# Side-chain swaps in a minibinder for an arabinopyranosidase

This site poses a mixed chemical problem: nonpolar side chains and exposed backbone lie among arginines, lysine and acidic residues. A binder must cover the greasy patches while leaving partners for the polar groups it buries. The target is exo-alpha-(1->6)-L-arabinopyranosidase from Streptomyces griseochromogenes, possibly just one domain of it.

Target sequence: MSYDRKRARADADDYIDMPSTPLYEFGAGRGYTTFRYDRVRLTRDSIGIDGTTRVLVDITNTGRRAGTEVVQLYVTDNQASVSLPYIRLRGVRKVRAEPGERVTVGFGITAGRDLTLVDERLRTVVEPGTFEIKIGSSSARIHLGATLTVT

The starting binder has 68 residues and meets the target with two helices: GKEEEVKALSRLYRELNEFVMQVFLEIDDSSEGGNGKSQPRLQDFFLEISRIIDAAYQVALKEIKKRR

In silico complex, binder last:
Amino acid sequence: MSYDRKRARADADDYIDMPSTPLYEFGAGRGYTTFRYDRVRLTRDSIGIDGTTRVLVDITNTGRRAGTEVVQLYVTDNQASVSLPYIRLRGVRKVRAEPGERVTVGFGITAGRDLTLVDERLRTVVEPGTFEIKIGSSSARIHLGATLTVT
Amino acid sequence: GKEEEVKALSRLYRELNEFVMQVFLEIDDSSEGGNGKSQPRLQDFFLEISRIIDAAYQVALKEIKKRR
Repeated sequence: MSYDRKRARADADDYIDMPSTPLYEFGAGRGYTTFRYDRVRLTRDSIGIDGTTRVLVDITNTGRRAGTEVVQLYVTDNQASVSLPYIRLRGVRKVRAEPGERVTVGFGITAGRDLTLVDERLRTVVEPGTFEIKIGSSSARIHLGATLTVT
Repeated sequence: GKEEEVKALSRLYRELNEFVMQVFLEIDDSSEGGNGKSQPRLQDFFLEISRIIDAAYQVALKEIKKRR
């Protein structure tokens, strides 16, 4: 039955064919409540090429129903010597919160694991520089950010 | 041309990341013990796959640029 195919296809195709819809979005979900991303902080904002840090994120359920949010951490390398995806997934946490509840979510970041690139000789390396830690509800819906320096 | 190959690669990258995310969330839901938190070992496994996808993307992009 293809009656409302135009309307149904337009609704279903908004993320595929619409020029204003990001073709590269992933991680989008649907919930029955709303979350506010309150703040992000790093336990260390400067680490060595073999160092680690933690990313702490506070979110609040601002709706009237309990719900689950998929909190996602992405990284952008500001000084990559090679072409990289603008955004790379490096953390995922499911968080349940009651109405009005604020929850703190933590992510570990290890430079030698999470901040690597493949260089011109096909070696996996960490390059010193700055990285943007991006916290969002999808790859296109970023709510908070912090800068991590690698020395 | 190279532009079309890069666009195809970018689309594949998005689709692979979406697939990994969906599988992780589906498995996590079915194995959830009732506390609503993600399992650490499962999360580490899927993030390792994500890092492999990133590396493959980098290599493929380099090969596209190297030709012609």

All structures and binding outcomes here are computational estimates, and none has been measured. Each design is made from the running best and compared with it.

## Q58E

Problem: What does Q58E, an amide-to-acid swap in helix 2, do?

Solution: The predicted effect is neutral, so the start remains the running best. Like the glutamine, E58 packs on target L84 and V118 and hydrogen-bonds to the V118 backbone. It adds a salt bridge to target R88 but leaves L117, while binder E18 loses target F26. These changes may cancel.

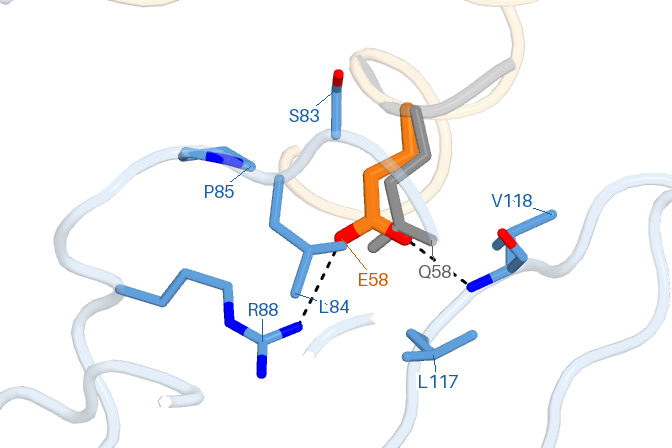
Q58E near target L84, R88, L117 and V118, with the old side chain gray, the new one orange and target residues blue. Each close-up shows one of several predicted models, with close polar atoms joined by dashes; the text counts only contacts that most of the models share.

## K62H

Problem: How does K62H, late in helix 2, fare?

Solution: It scores above the start and becomes the running best. Lysine lay against target E120 alone. In a shifted pose, histidine packs on target V82, V118, D119, E120 and L122 and hydrogen-bonds to the backbone of V118 and D119. A compact, polar ring seems to suit this mixed surface, although binder L61 loses its packing on target S83.

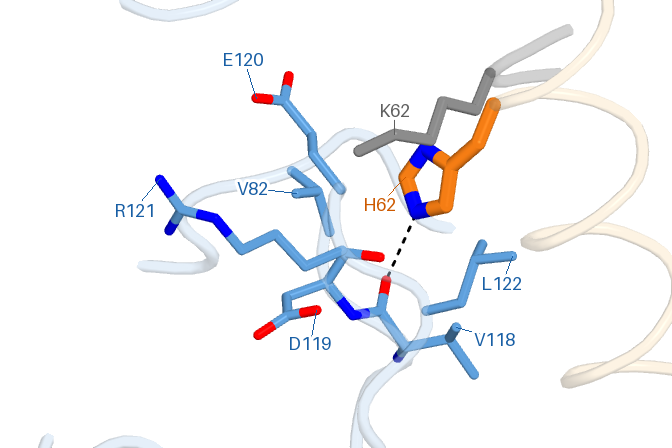
K62H beside target V82, V118, D119, E120 and L122.

## L25F

Problem: What follows from L25F, which puts a ring in helix 1?

Solution: The design scores level with the running best and is set aside. Leucine packed on target V70. As the pose shifts, phenylalanine also reaches target G27, A28 and G29 and makes a backbone hydrogen bond to K94, yet the wider contact brings no predicted gain.

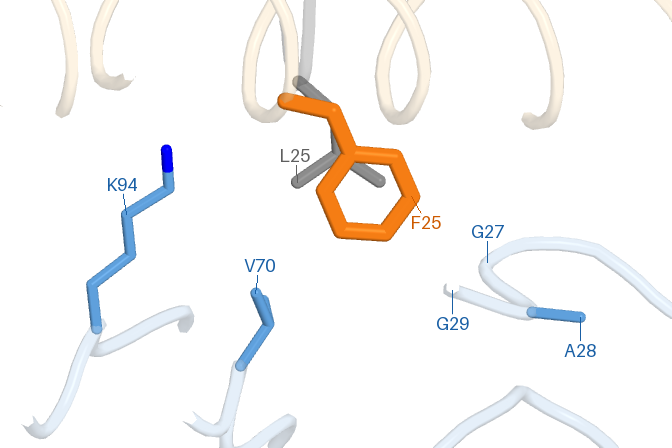
L25F with target G27, A28, G29, V70 and K94.

## Y13R

Problem: How does the Y13R swap in helix 1 compare?

Solution: This design is expected to be a stronger binder, and R13 is carried forward. Arginine preserves the tyrosine's packing on target P85 and adds a hydrogen bond to the target I87 backbone, plausibly thanks to its long reach. Binder M21 also gains packing on target V92, and binder Q58 a bond to the target S83 backbone.

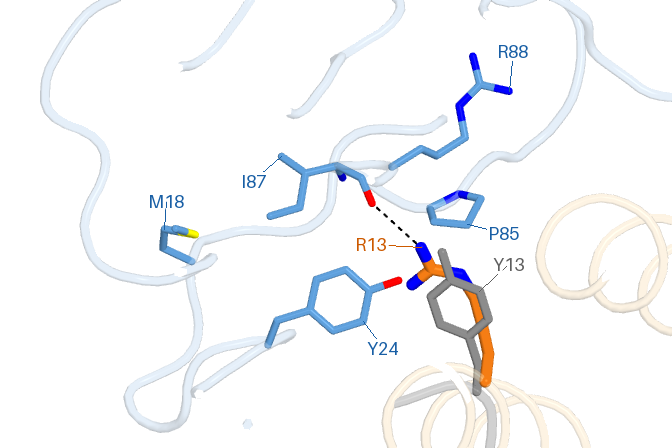
Y13R near target P85 and I87.

## L47V+S50R

Problem: What comes of L47V+S50R, both in helix 2?

Solution: The predicted effect is negative, and the pair is dropped. Leucine spanned target L89, R90, G91 and V92, whereas the shorter valine reaches only R90 and G91. R50 packs on target L89, which serine only grazed. The pose moves, and binder F46 takes up target L89 and V92 while binder M21 loses both, along with Q72. That rearrangement may be the cost, but neither swap is tested alone.

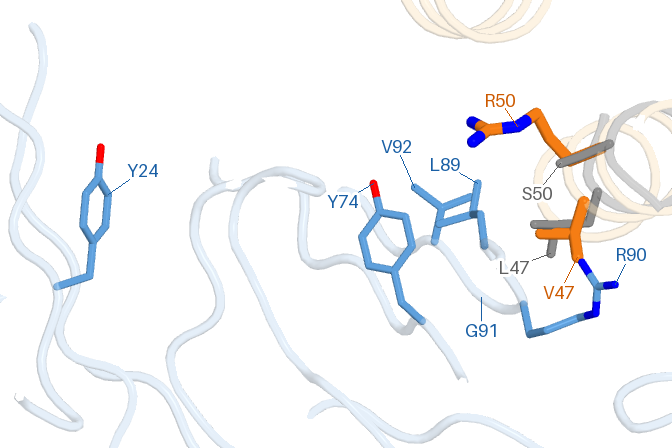
L47V+S50R against target L89, R90, G91 and V92.

## K7L

Problem: What does K7L, early in helix 1, change?

Solution: Predicted binding stays about the same, so K7 remains. Lysine packed on target Y3, and leucine packs on target I16 instead, apparently an even trade.

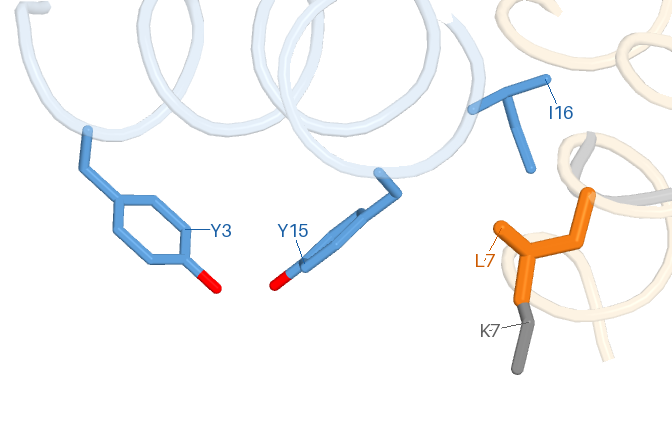
K7L with target Y3, Y15 and I16.

## E63I

Problem: How does E63I, a nonpolar swap in helix 2, score?

Solution: It scores alongside the running best and is not kept. Glutamate only brushed target L122, and isoleucine finds no lasting partner. Binder Q58 loses its bond to the target S83 backbone without evident cost.

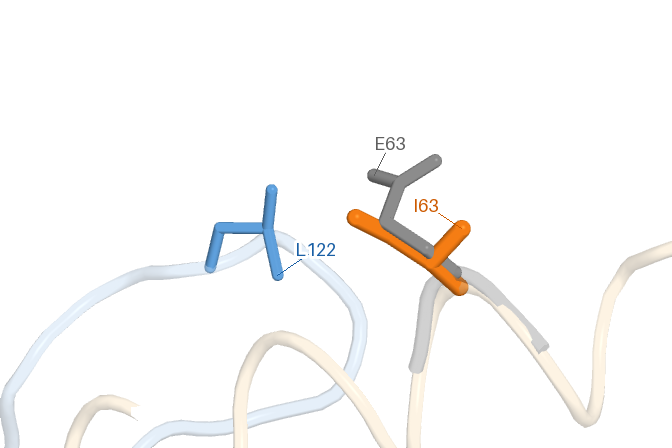
E63I near target L122.

## E18Q

Problem: What happens when E18Q removes a charge from helix 1?

Solution: The predicted effect is negligible, and E18 stays. Glutamate skimmed target P22, L23 and Y24, while glutamine packs on L23. The charge seems unimportant here.

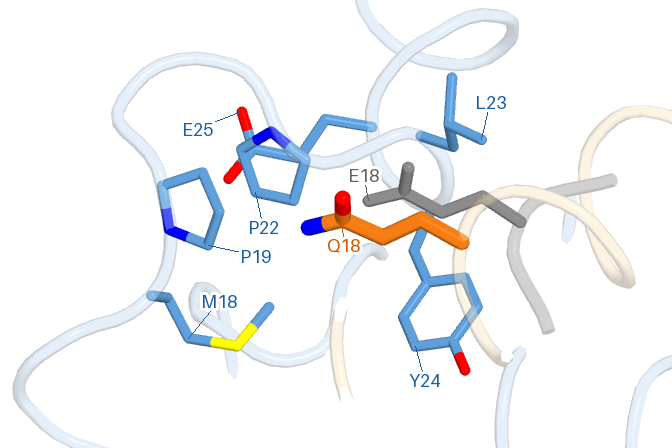
E18Q beside target P22, L23 and Y24.

## D29Y

Problem: Where does D29Y, at the end of helix 1, leave the design?

Solution: It is expected to be a weaker binder and is discarded. Aspartate formed a salt bridge with target K94. Tyrosine packs on that lysine but cannot pair with its charge, a likely reason for the decline. The pose also shifts, taking binder M21 off target Q72 and breaking the bond from binder S38 to the target K94 backbone.

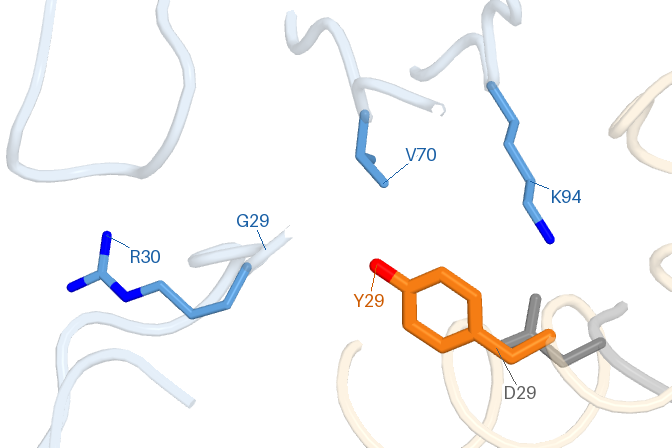
D29Y near target V70 and K94.

## F24E+Q43N

Problem: What is the result of F24E+Q43N, one swap in each helix?

Solution: The design scores far below the running best and is dropped. F24 packed on target V92, and Q43 lightly touched target V92 and R93. The new complex cannot be modelled reliably, so its contacts are unknown. An acid facing a nonpolar valine is a plausible problem, though this pair cannot establish it.

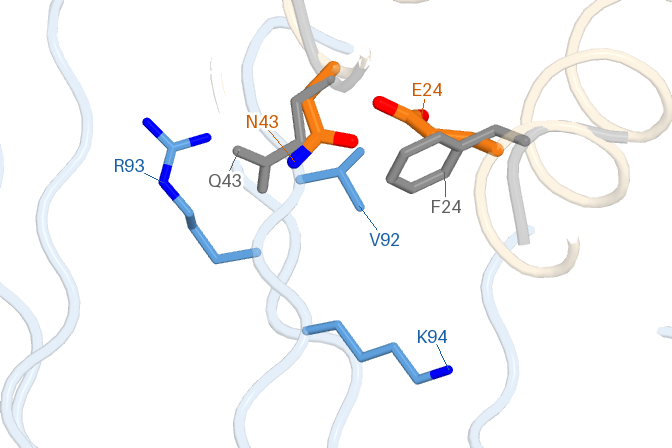
F24E+Q43N with target V92, R93 and K94.

## R51K

Problem: What does R51K, exchanging one base for another in helix 2, do?

Solution: The predicted effect is strongly negative, so R51 stays. Both residues pack on target R90, form a salt bridge with D114 and sit near the like charge of R113. Lysine, however, packs on D114 in place of R113. The pose shifts, and binder L47, V59 and H62 lose target V92, L122 and V82, respectively. Arginine's flat guanidinium group can stack against other arginines, which may steady helix 2 in a way charge alone cannot.

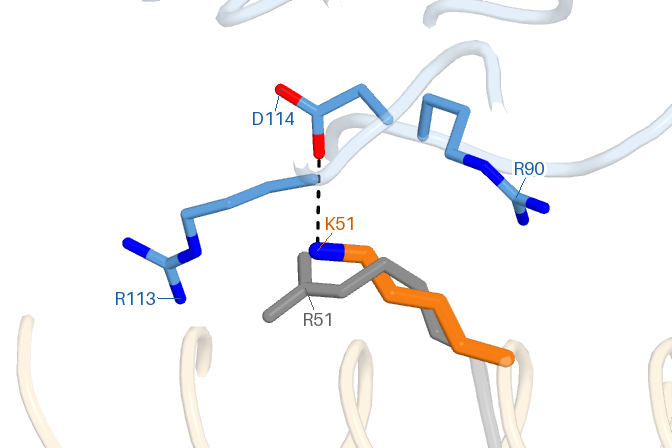
R51K among target R90, R113 and D114.

## V59L+L61T

Problem: How does helix 2 respond to V59L+L61T?

Solution: A much weaker binder is expected, and neither swap is kept. Position 59 moves from target L122 to V118, and T61 lacks even leucine's faint touch on target S83. Binder H62 gains a bond to the target E120 backbone but loses V82 and its V118 bond, and binder Q58 loses its bond to target S83. Disturbing H62 may explain the fall, though either swap could be responsible.

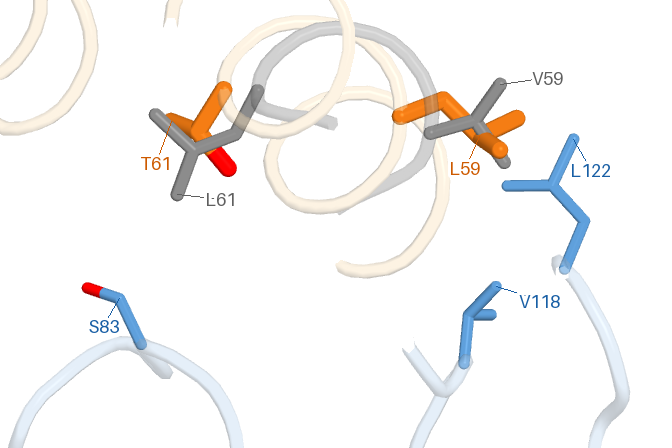
V59L+L61T near target S83, V118 and L122.

## Q22W+F24V

Problem: How does Q22W+F24V in helix 1 compare?

Solution: It scores below the running best, which stands. Q22 had no steady partner, and tryptophan merely grazes target F26. V24 still packs on target V92, but binder L47 loses that residue and binder S38 loses its bond to the target K94 backbone. Valine may fill this space less well than phenylalanine, although W22 could contribute.

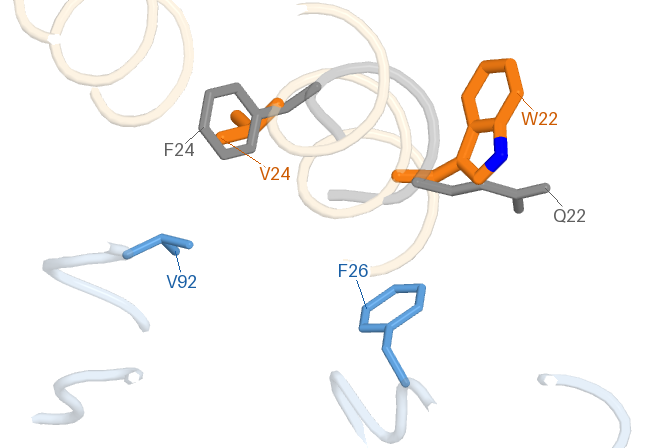
Q22W+F24V with target F26 and V92.

## M21L+Q43N

Problem: What does M21L+Q43N, spanning both helices, produce?

Solution: The predicted effect is positive, making this the running best. Methionine packed on target F26, Q72, L89 and V92; in the shifted pose, leucine keeps only V92. N43 hydrogen-bonds to the target V92 backbone and to R93, which glutamine only skirted in the preceding running best. Those bonds may outweigh the lost packing, but neither swap is isolated. Since Q43N is tolerated here, F24E becomes the likelier cause of the earlier large drop.

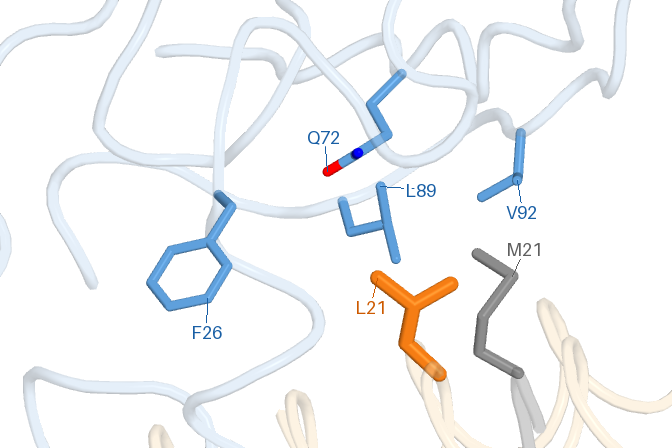
M21L beside target F26, Q72, L89 and V92.

## E32P+Q58E

Problem: What follows from E32P+Q58E, in the connecting loop and helix 2?

Solution: The design scores on a par with the running best and is set aside. Position 32 has no steady target contact either way. E58 retains the glutamine's contacts, adding a salt bridge to target R88 and packing and a hydrogen bond with Y86. As the pose shifts, binder R13, D54 and Y57 trade packing on target P85 or R88 for Y86, perhaps offsetting the additions.

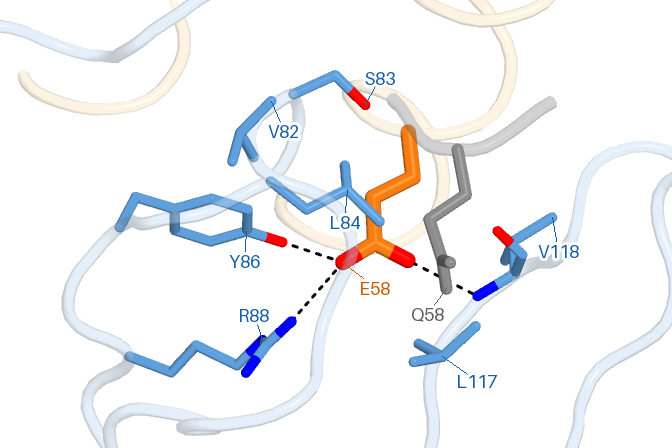
Q58E with target L84, Y86, R88, L117 and V118.

## R11K

Problem: How does R11K in helix 1 fare?

Solution: Expected binding is essentially unchanged, so R11 remains. Neither side chain holds a target contact, which probably explains the indifference.

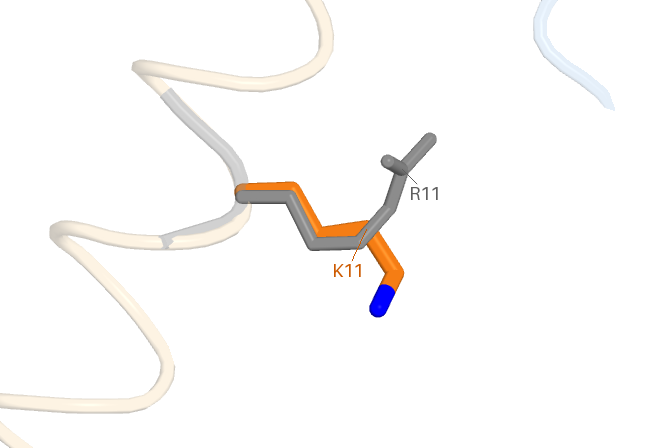
R11K, with the old binder laid onto the new pose and no target residue close enough to draw.

## Q58E

Problem: What does Q58E do alone on the present running best?

Solution: The predicted effect is again neutral, and Q58 stays. Glutamate keeps the target V118 backbone bond, pairs with R88 and engages Y86, but leaves L84. In the shifted pose, binder R13, L25 and D54 lose packing on target P85, K94 and R88, respectively. The new salt bridge again appears to be offset.

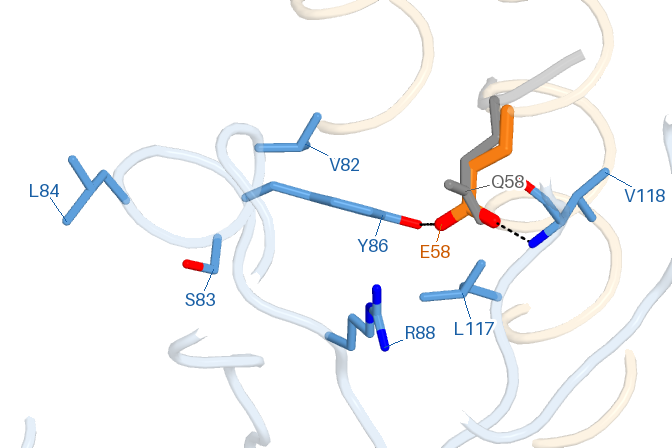
Q58E near target L84, Y86, R88, L117 and V118.

## What this target wants from a binder

The best design overall is Y13R+M21L+Q43N+K62H. It scores far above the start, and its interface is predicted with confidence.

Final sequence: GKEEEVKALSRLRRELNEFVLQVFLEIDDSSEGGNGKSQPRLNDFFLEISRIIDAAYQVALHEIKKRR

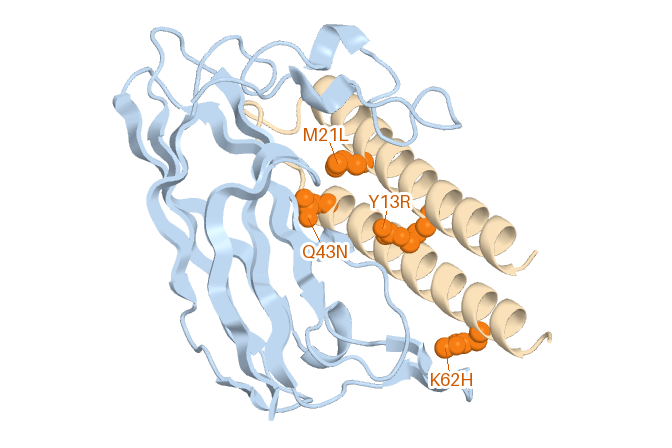
The final complex, with the target pale blue, the binder pale orange and side chains that differ from the start as orange spheres.

The predictions favor nonpolar cover over the target strand from L89 to V92, supplied by binder L21, F24 and L47, with binder N43 bonding to target V92 and R93. The evidence for these positions comes from paired swaps.

Among charges, they favor arginine specifically at binder 51, facing target R90, R113 and D114, and an acid at binder 29 for target K94. Binder D28 and D54 also form salt bridges, with target K94 and R90, but are untested.

Side chains that combine packing with bonds to the target backbone also do well: binder H62 at target V118 and D119, and binder R13 at target P85, though its bond to I87 is absent from the final model. Binder 58 accepts glutamine or glutamate, both bonding to target V118.

The predictions argue against lysine at binder 51, tyrosine at 29 and probably an acid at 24. They also suggest caution over shrinking binder F24 or L47, or altering V59 and L61 beside H62. Added contacts alone, as with L25F and Q58E, need not improve predicted binding.